Designing an antibody against a FeoA domain-containing protein

How can an antibody grip a surface that mixes small nonpolar side chains, backbone groups and charges of both signs? Oily groups need a close fit, while polar groups need partners to repay the water they shed. This is the problem posed by a FeoA domain-containing protein from the Terrabacteria group. Every structure and binding effect described here is a prediction, not a measurement.

Target sequence: MTLDSANKGQKIEIINIPDANIRVQAIRLGIYEGSKLICSEKLPAGPVILQNRMQEIAIGRNLARKIKVKLV

Starting antibody variable domains: VH: EVQLVQSGAEVKKPGESLKISCKGSGYTSTHLYIGWVRQMPGKGLEWMGIIDIYDGDIRYSPSFQGQVTISADKSISTAYLQWSSLKASDTAMYYCARYGLPKFRADFWGQGTLVTVSS VL: DIQMTQSPSSLSASVGDRVTITCRASQSVGNYLNWYQQKPGKAPKLLIYAASSLQSGVPSRFSGSGSGTDFTLTISSLQPEDFATYYCQQIKGSALTFGQGTKVEVK

Predicted complex (target, then binder):
């Protein structure tokens, strides 16, 4: 599934970030293949909000459509 | 300090095109959500739509879908609102607002752009 | 499409009064509800976000309550600078609709 398909409260693992430019931006946010994160919010007119233990990360919906995840 | 600076007031005739701008500065983010809000003279706030400057994700209010074009230039952190053919009923104040974390709130607003469309 | 209805549309009050403004959503918005203040000729200013969280720099006399469909903005003791128009906005839906506004006027 893609990251933009995640729902509030789901724990996800990043499987694949297919584009090198996207991977560089994701690493700066602390997101990489194998990262386990919680989808804390998903707003229809706004971002997917992810949480690791210490910070919130906002991912735009077009970027989220390009990131593959699985439920864990 | 986060700032949104809008382009100056416009006086136009019906049928003319127009593109107004909202430039963000004063913070770094991988995403900058800029919403556009119309306020007709003496009336309330109307949400028109929103864009993520950096990934181009756009949503329109159903009332404004097809009536305006929202766009962005991420290289200069700028959002645009554009009409191909202005009508007298487009006379209004137009605000941009940044929607940010926490909780995706409109915490910073531009100063407004007054658009006057008259014969 | 979520519609927001504010009441009253206007009210008259004196300095020191407790002022209550309500906002009702056509369907549940959880706590995804913001309150704004607008003075004539000025851009709106965020007061309350997530129904009840006070924005930084906003006086503590402002408070928000509610969840789901019914929300309240309260000014515990109205000050001269609080005469303004107040708007709610929901951010749960695909369109981020405002209420029609509540004008608070001097009595």
């Amino acid at each position: 599934m893609t990251l933009d398909s995640a729902n509030k409260g789901q724990k996800i693992e990043i499987i694949n970030i297919p584009d090198a430019n996207i991977r560089v931006q994701a690493i700066r946010l602390g997101i990489y293949e194998g990262s386990k994160l919680i989808c804390s919010e998903k707003l229809p007119a706004g971002p997917v909000i992810l949480q690791n233990r210490m910070q919130e990360i906002a991912i735009g919906r077009n970027l989220a459509r390009k990131i593959k995840v699985k439920l864990v | 300090e986060v700032q949104l600076v809008q382009s100056g007031a416009e006086v136009k005739k019906p049928g003319e095109s127009l593109k107004i701008s909202c430039k963000g500065s004063g913070y770094t983010s991988t995403h900058l959500y800029i919403g556009w809000v119309r306020q007709m003279p003496g009336k309330g706030l109307e949400w028109m739509g929103i864009i993520d400057i950096y990934d181009g994700d756009i949503r329109y209010s159903p009332s404004f879908q097809g009536q305006v074009t929202i766009s962005a230039d991420k290289s200069i952190s700028t959002a645009y609102l554009q009409w191909s053919s202005l009508k007298a009923s487009d006379t209004a104040m137009y605000y941009c607002a940044r929607y940010g974390l926490p909780k995706f709130r409109a915490d910073f607003w531009g100063q407004g752009t007054l658009v006057t469309v008259s014969s | 499409d979520i519609q927001m209805t504010q009441s009253p549309s206007s009210l008259s009050a004196s300095v020191g009064d407790r002022v209550t403004i309500t906002c009702r959503a056509s369907q549940s918005v959880g706590n995804y509800l913001n309150w704004y203040q607008q003075k004539p000729g000025k851009a709106p200013k965020l007061l309350i976000y997530a129904a009840s969280s006070l924005q930084s720099g906003v006086p503590s006399r402002f408070s928000g309550s509610g969840s789901g469909t019914d929300f309240t903005l309260t000014i515990s003791s109205l000050q001269p600078e609080d005469f303004a128009t107040y708007y709610c906005q929901q951010i749960k839906g695909s369109a981020l609709t405002f209420g029609q506004g509540t004008k608070v006027e001097v009595k």

Residues are numbered sequentially along each chain, not by an antibody scheme. Antibody residues are marked heavy or light, and all others belong to the target. Each variant is built on, and compared with, the best design so far.

Could you say whether changing heavy aspartate 57 to asparagine is favourable for binding? Prediction: neutral, neither favourable nor harmful. In CDR-H2, heavy Asp57 rests against Asn62 and forms a salt bridge with Arg65, both on a target helix. Asparagine gives up these contacts and leans on Arg61. The salt bridge appears dispensable, and the change is not kept.

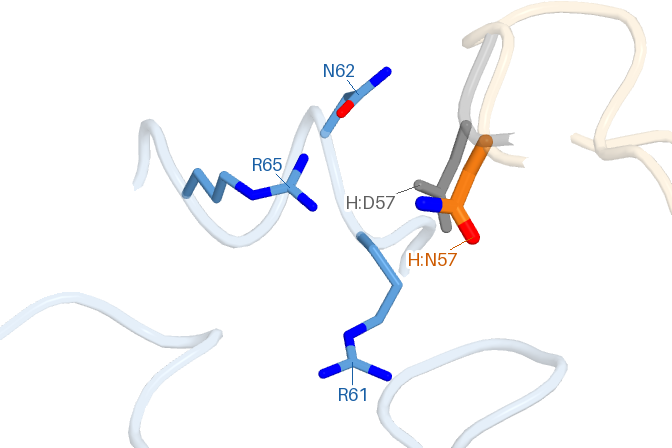
Heavy aspartate 57 to asparagine near Arg61, Asn62 and Arg65, with the old side chain gray, the new one orange and the target blue, as in all close-ups. Only one of the repeated predictions is pictured each time, with dashes for its possible hydrogen bonds; the discussion ignores those that don't recur across predictions.

Does changing heavy aspartate 57 to isoleucine leave the target bound more firmly? Prediction: no, about as firmly. Isoleucine lies against Arg61 and Asn62 but cannot form the salt bridge, and heavy Asp55 loses its hydrogen bond to the Leu63 backbone. New packing may roughly offset the polar losses. Aspartate stays.

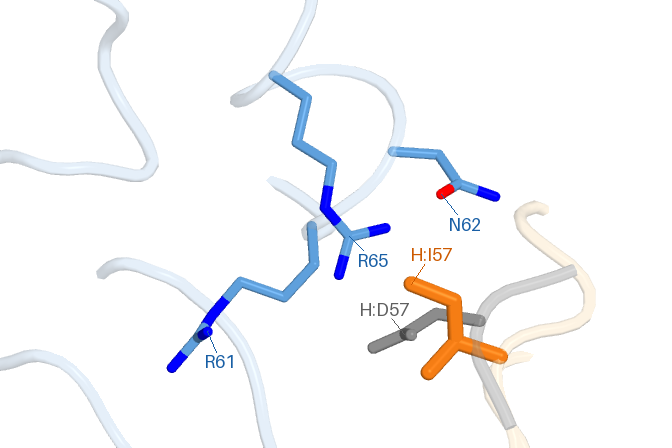
Heavy aspartate 57 to isoleucine, with Arg61, Asn62 and Arg65.

Does changing light isoleucine 91 to lysine improve the fit at the interface? Prediction: no, binding is essentially unchanged. Either side chain at this CDR-L3 position only grazes Leu43, which may explain the indifference. Light Tyr32 gains a hydrogen bond to Lys8, while heavy Arg59 approaches the like-charged Arg61. The change is set aside.

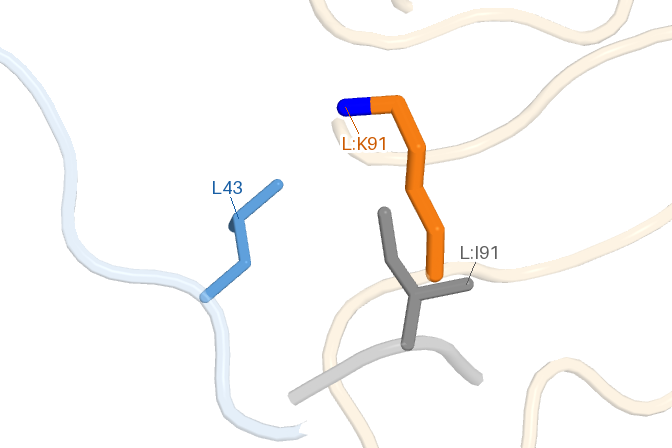
Light isoleucine 91 to lysine, with Leu43.

Is binding lost on changing light glycine 93 to glutamate? Prediction: yes, binding declines. The glycine, also in CDR-L3, brushes the loop residues Pro44 and Ala45. The glutamate variant cannot be placed reliably on the target, so no contacts explain the result. The antibody loop may need glycine's small size or flexibility, and glycine stays.

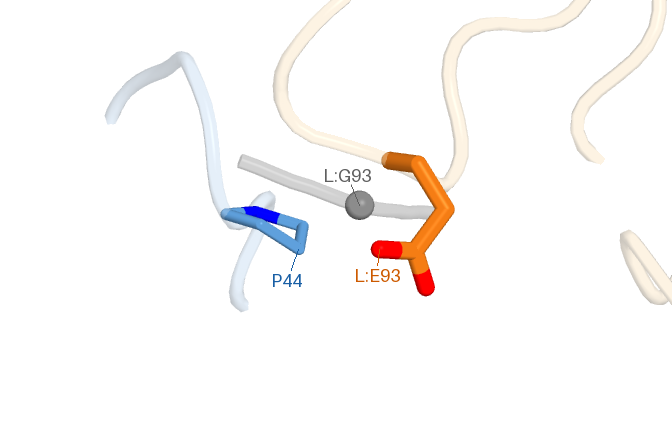
Light glycine 93 to glutamate, with Pro44.

What would you expect changing heavy aspartate 57 to arginine to do to binding? Prediction: probably strengthen it. Arginine forfeits the salt bridge and sits near the positive Arg61 and Arg65, but it packs against Arg61 and hydrogen-bonds to the backbone of Pro44 and Gly46. Aspartate, asparagine and isoleucine make no such bonds, so a long hydrogen-bond donor seems worth the repulsion. Heavy Thr30 also gains contact with Gln25, and heavy Lys103 a backbone hydrogen bond with Glu56. This becomes the best design so far.

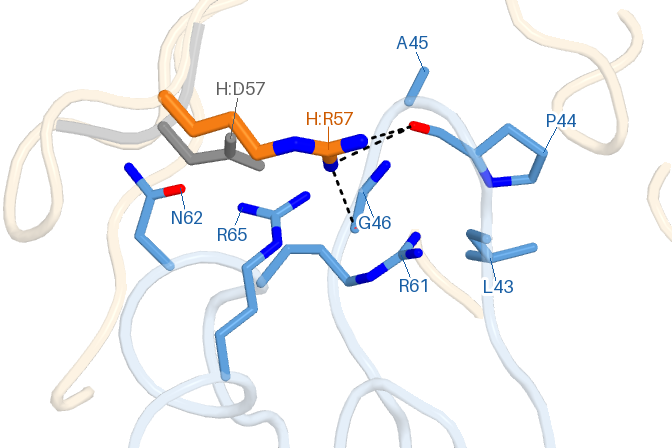
Heavy aspartate 57 to arginine, with Leu43 through Gly46, Arg61, Asn62 and Arg65.

Is changing heavy histidine 31 to arginine favourable? Prediction: no, unfavourable for binding. In CDR-H1, the histidine nestles against Ala58, Ile59 and Leu63 and hydrogen-bonds to the Gly60 backbone. Arginine keeps only Ala58 and adds Leu29. The compact ring seems to combine packing and hydrogen bonding in a way the longer chain cannot, so histidine stays.

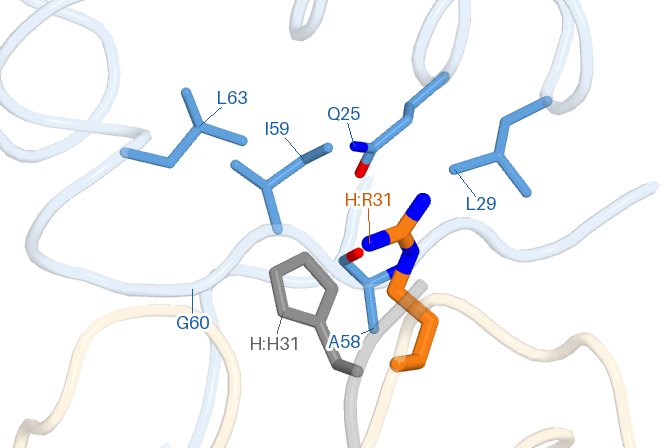
Heavy histidine 31 to arginine, with Gln25, Leu29, Ala58 through Gly60 and Leu63.

Is the target held more firmly after changing heavy tyrosine 33 to phenylalanine? Prediction: yes, more firmly. Both rings lie against Gly46 and Pro47 from CDR-H1, so the contacts alone do not explain the gain. Tyrosine's hydroxyl makes no hydrogen bond to the target, and removing it may spare the cost of burying an unpaired polar group. Phenylalanine is carried forward.

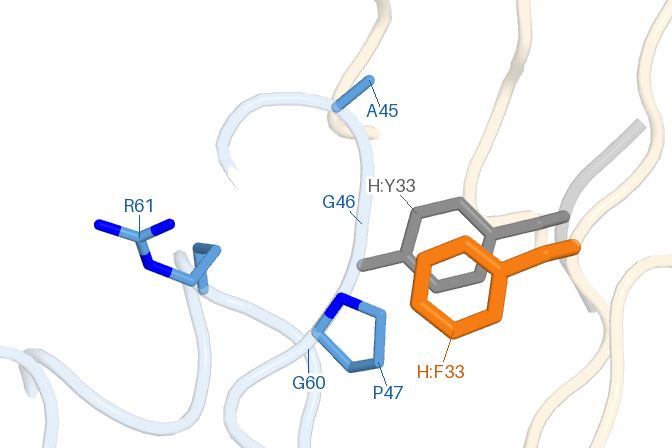
Heavy tyrosine 33 to phenylalanine, with Ala45 through Pro47, Gly60 and Arg61.

Does changing heavy arginine 59 to tyrosine improve complementarity? Prediction: no, binding worsens. This CDR-H2 arginine hydrogen-bonds to the Pro44 backbone. Tyrosine covers Pro44, Ala45 and Gly46 and bonds to the Gly46 backbone, but heavy Arg57 loses its bonds to that stretch and heavy Ile50 loses Ala45. The ring apparently displaces more useful contacts than it supplies. Arginine stays.

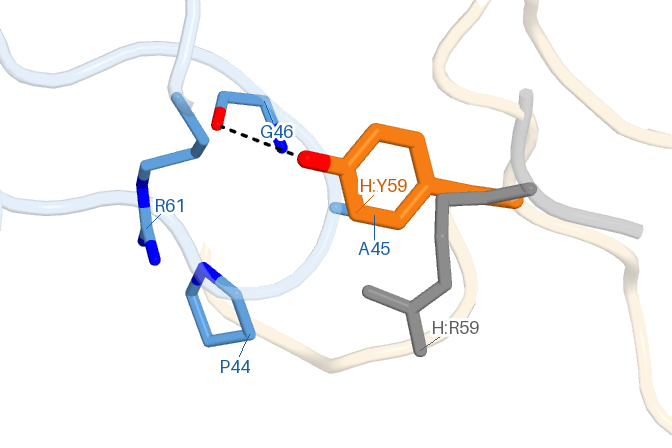
Heavy arginine 59 to tyrosine, with Pro44 through Gly46 and Arg61.

Is binding lost on changing heavy threonine 30 to leucine together with heavy leucine 101 to threonine? Prediction: no, binding is gained. In CDR-H1, heavy residue 30 trades contact with Arg28 for Gln25, Ala26 and Leu29, a helix face that plausibly suits a larger nonpolar side chain. In CDR-H3, the smaller heavy Thr101 keeps Ala58 but releases Glu56 and Ile57. Heavy Ser29 also meets Gln25, and heavy Phe104 replaces heavy Ile50 against Ala45. Neither change is tested alone, so the credit belongs to the pair, and both are kept.

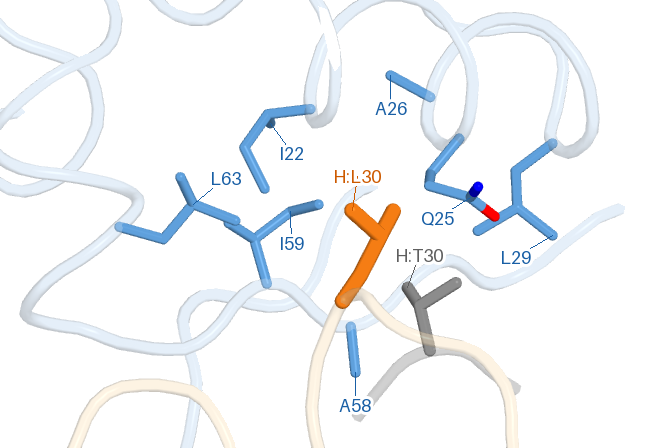
Heavy threonine 30 to leucine, with the old binder laid onto the new pose, near Ile22, Gln25, Ala26 and Leu29.

What might changing light serine 94 to glutamate do to binding strength? Prediction: probably little or nothing. The CDR-L3 serine skims Pro44 and Ala45. Glutamate settles against Pro44, and heavy Ile50 regains Ala45, but the new charge finds no partner on the target, which may limit any benefit. Serine stays.

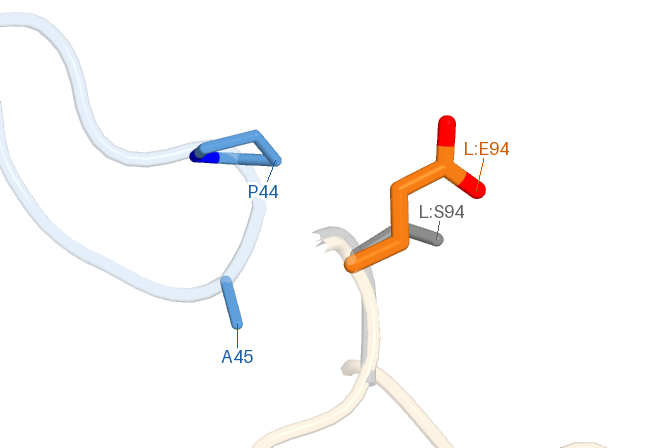
Light serine 94 to glutamate, with Pro44 and Ala45.

Would changing heavy phenylalanine 33 to asparagine be favourable? Prediction: no, unfavourable for binding. The ring covers Gly46 and Pro47, whereas asparagine hardly reaches Ala45 and Pro47. Heavy His31 and heavy Asp55 also lose hydrogen bonds to the backbone of Ala58 and Leu63, respectively. A small polar group seems a poor substitute for a broad nonpolar face, and it is not kept.

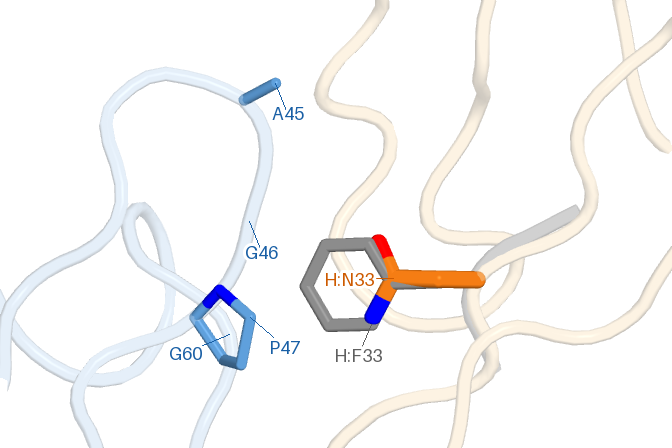
Heavy phenylalanine 33 to asparagine, with Ala45 through Pro47 and Gly60.

Does changing heavy phenylalanine 33 to leucine, along with heavy glycine 56 to asparagine, give a firmer hold? Prediction: no, a far weaker one. Leucine keeps Pro47 but loses Gly46, while heavy residue 56 in CDR-H2 only grazes Asn62 before and after. Heavy His31 and heavy Lys103 lose hydrogen bonds to Ala58 and Glu56, and light Lys92 loses its salt bridge with Glu41, although light Tyr32 gains a bond to Lys8. Losing the flat ring, the flexible glycine or both could be responsible. Neither change is kept.

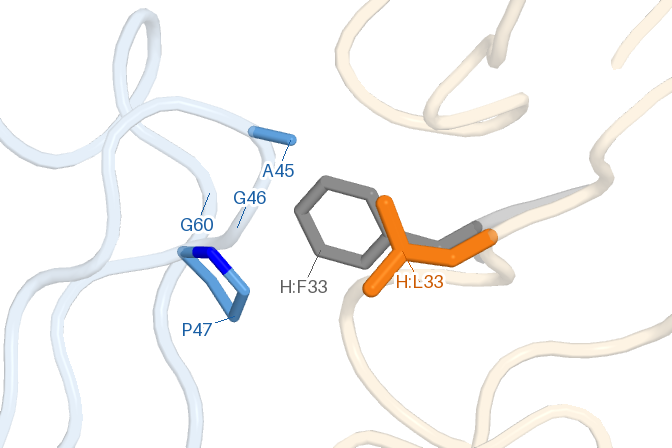
Heavy phenylalanine 33 to leucine, with Ala45 through Pro47 and Gly60.

Does changing heavy phenylalanine 33 back to tyrosine improve the fit? Prediction: no, binding worsens. The contacts with Gly46 and Pro47 are again the same. The earlier preference holds with the newer changes in place, supporting the inference that the hydroxyl is a burden. Phenylalanine stays.

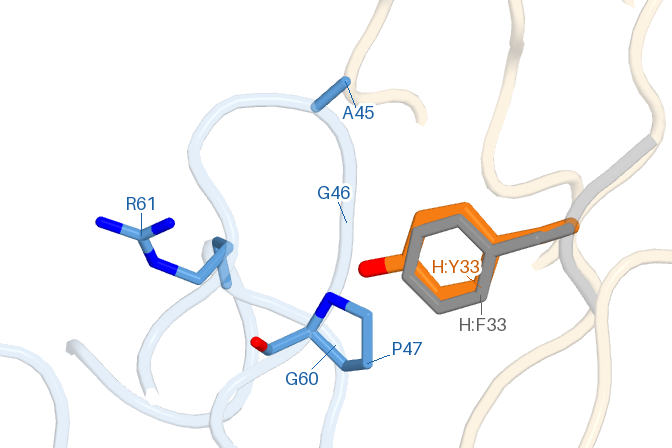
Heavy phenylalanine 33 to tyrosine, with Ala45 through Pro47, Gly60 and Arg61.

Is binding lost on changing heavy tyrosine 54 to leucine? Prediction: no, it is preserved. Neither side chain makes lasting contact with the target from this CDR-H2 position, so there is probably little to gain or lose. Tyrosine stays.

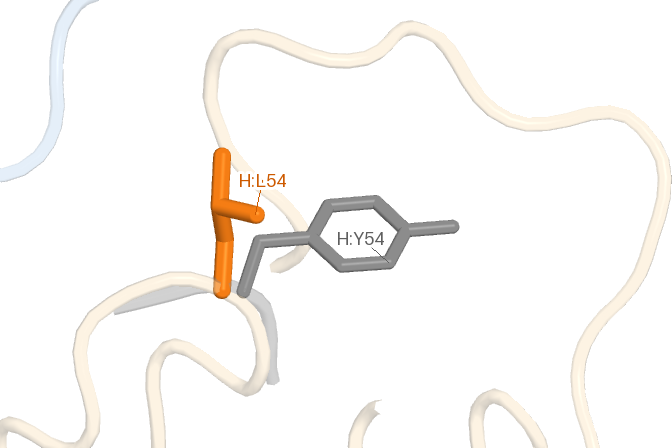
Heavy tyrosine 54 to leucine, with no target residue close enough to draw.

What would you expect from changing heavy serine 29 to glycine? Prediction: probably stronger binding. The CDR-H1 serine touches and hydrogen-bonds to Gln25, which glycine scarcely reaches. Meanwhile heavy His31 moves from Ala58 to Ile59 and Gly60, bonding to the Gly60 backbone, and heavy Asp55 loses a bond to the Arg61 backbone. Glycine may free the loop to seat the histidine better. The change is kept.

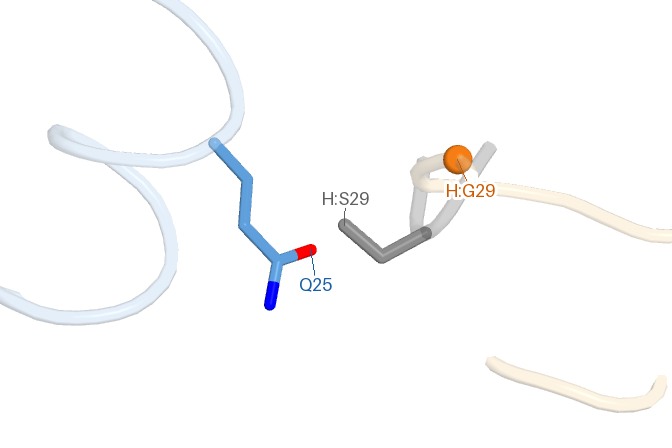
Heavy serine 29 to glycine, with Gln25.

The best design overall carries heavy Gly29, Leu30, Phe33, Arg57 and Thr101, with the light chain unchanged. It is predicted to bind far better than the starting antibody, and its interface is modelled with confidence.

Final sequences: VH: EVQLVQSGAEVKKPGESLKISCKGSGYTGLHLFIGWVRQMPGKGLEWMGIIDIYDGRIRYSPSFQGQVTISADKSISTAYLQWSSLKASDTAMYYCARYGTPKFRADFWGQGTLVTVSS VL: DIQMTQSPSSLSASVGDRVTITCRASQSVGNYLNWYQQKPGKAPKLLIYAASSLQSGVPSRFSGSGSGTDFTLTISSLQPEDFATYYCQQIKGSALTFGQGTKVEVK

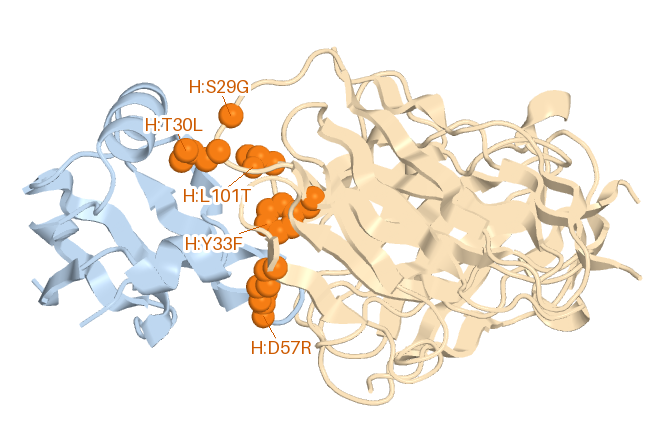
The whole final complex, with the target pale blue, the antibody pale orange and the side chains that differ from the start as orange spheres.

What does this target want from a binder? The predictions favour a nonpolar aromatic ring at heavy 33 over Gly46 and Pro47, and well-placed partners for the target backbone: heavy Arg57 for Pro44 and Gly46, and heavy His31 for Gly60. They also favour flexible glycine at heavy 29 and, as a pair, heavy Leu30 on the helix around Ala26 with the smaller heavy Thr101. Supporting contacts, never varied here, come from heavy Asp55 at the Asn62 and Leu63 backbone, heavy Lys103 at Glu56, heavy Phe104 and light Tyr32 at Leu43, and light Lys92 at Glu41.

The predictions argue against tyrosine or asparagine at heavy 33, leucine there combined with heavy Asn56, arginine at heavy 31, tyrosine at heavy 59 and glutamate at light 93. The changes tried at heavy 54, light 91 and light 94 make little difference. Overall, the modelled site appears to reward close packing and backbone hydrogen bonds more than matching the charges on its arginines.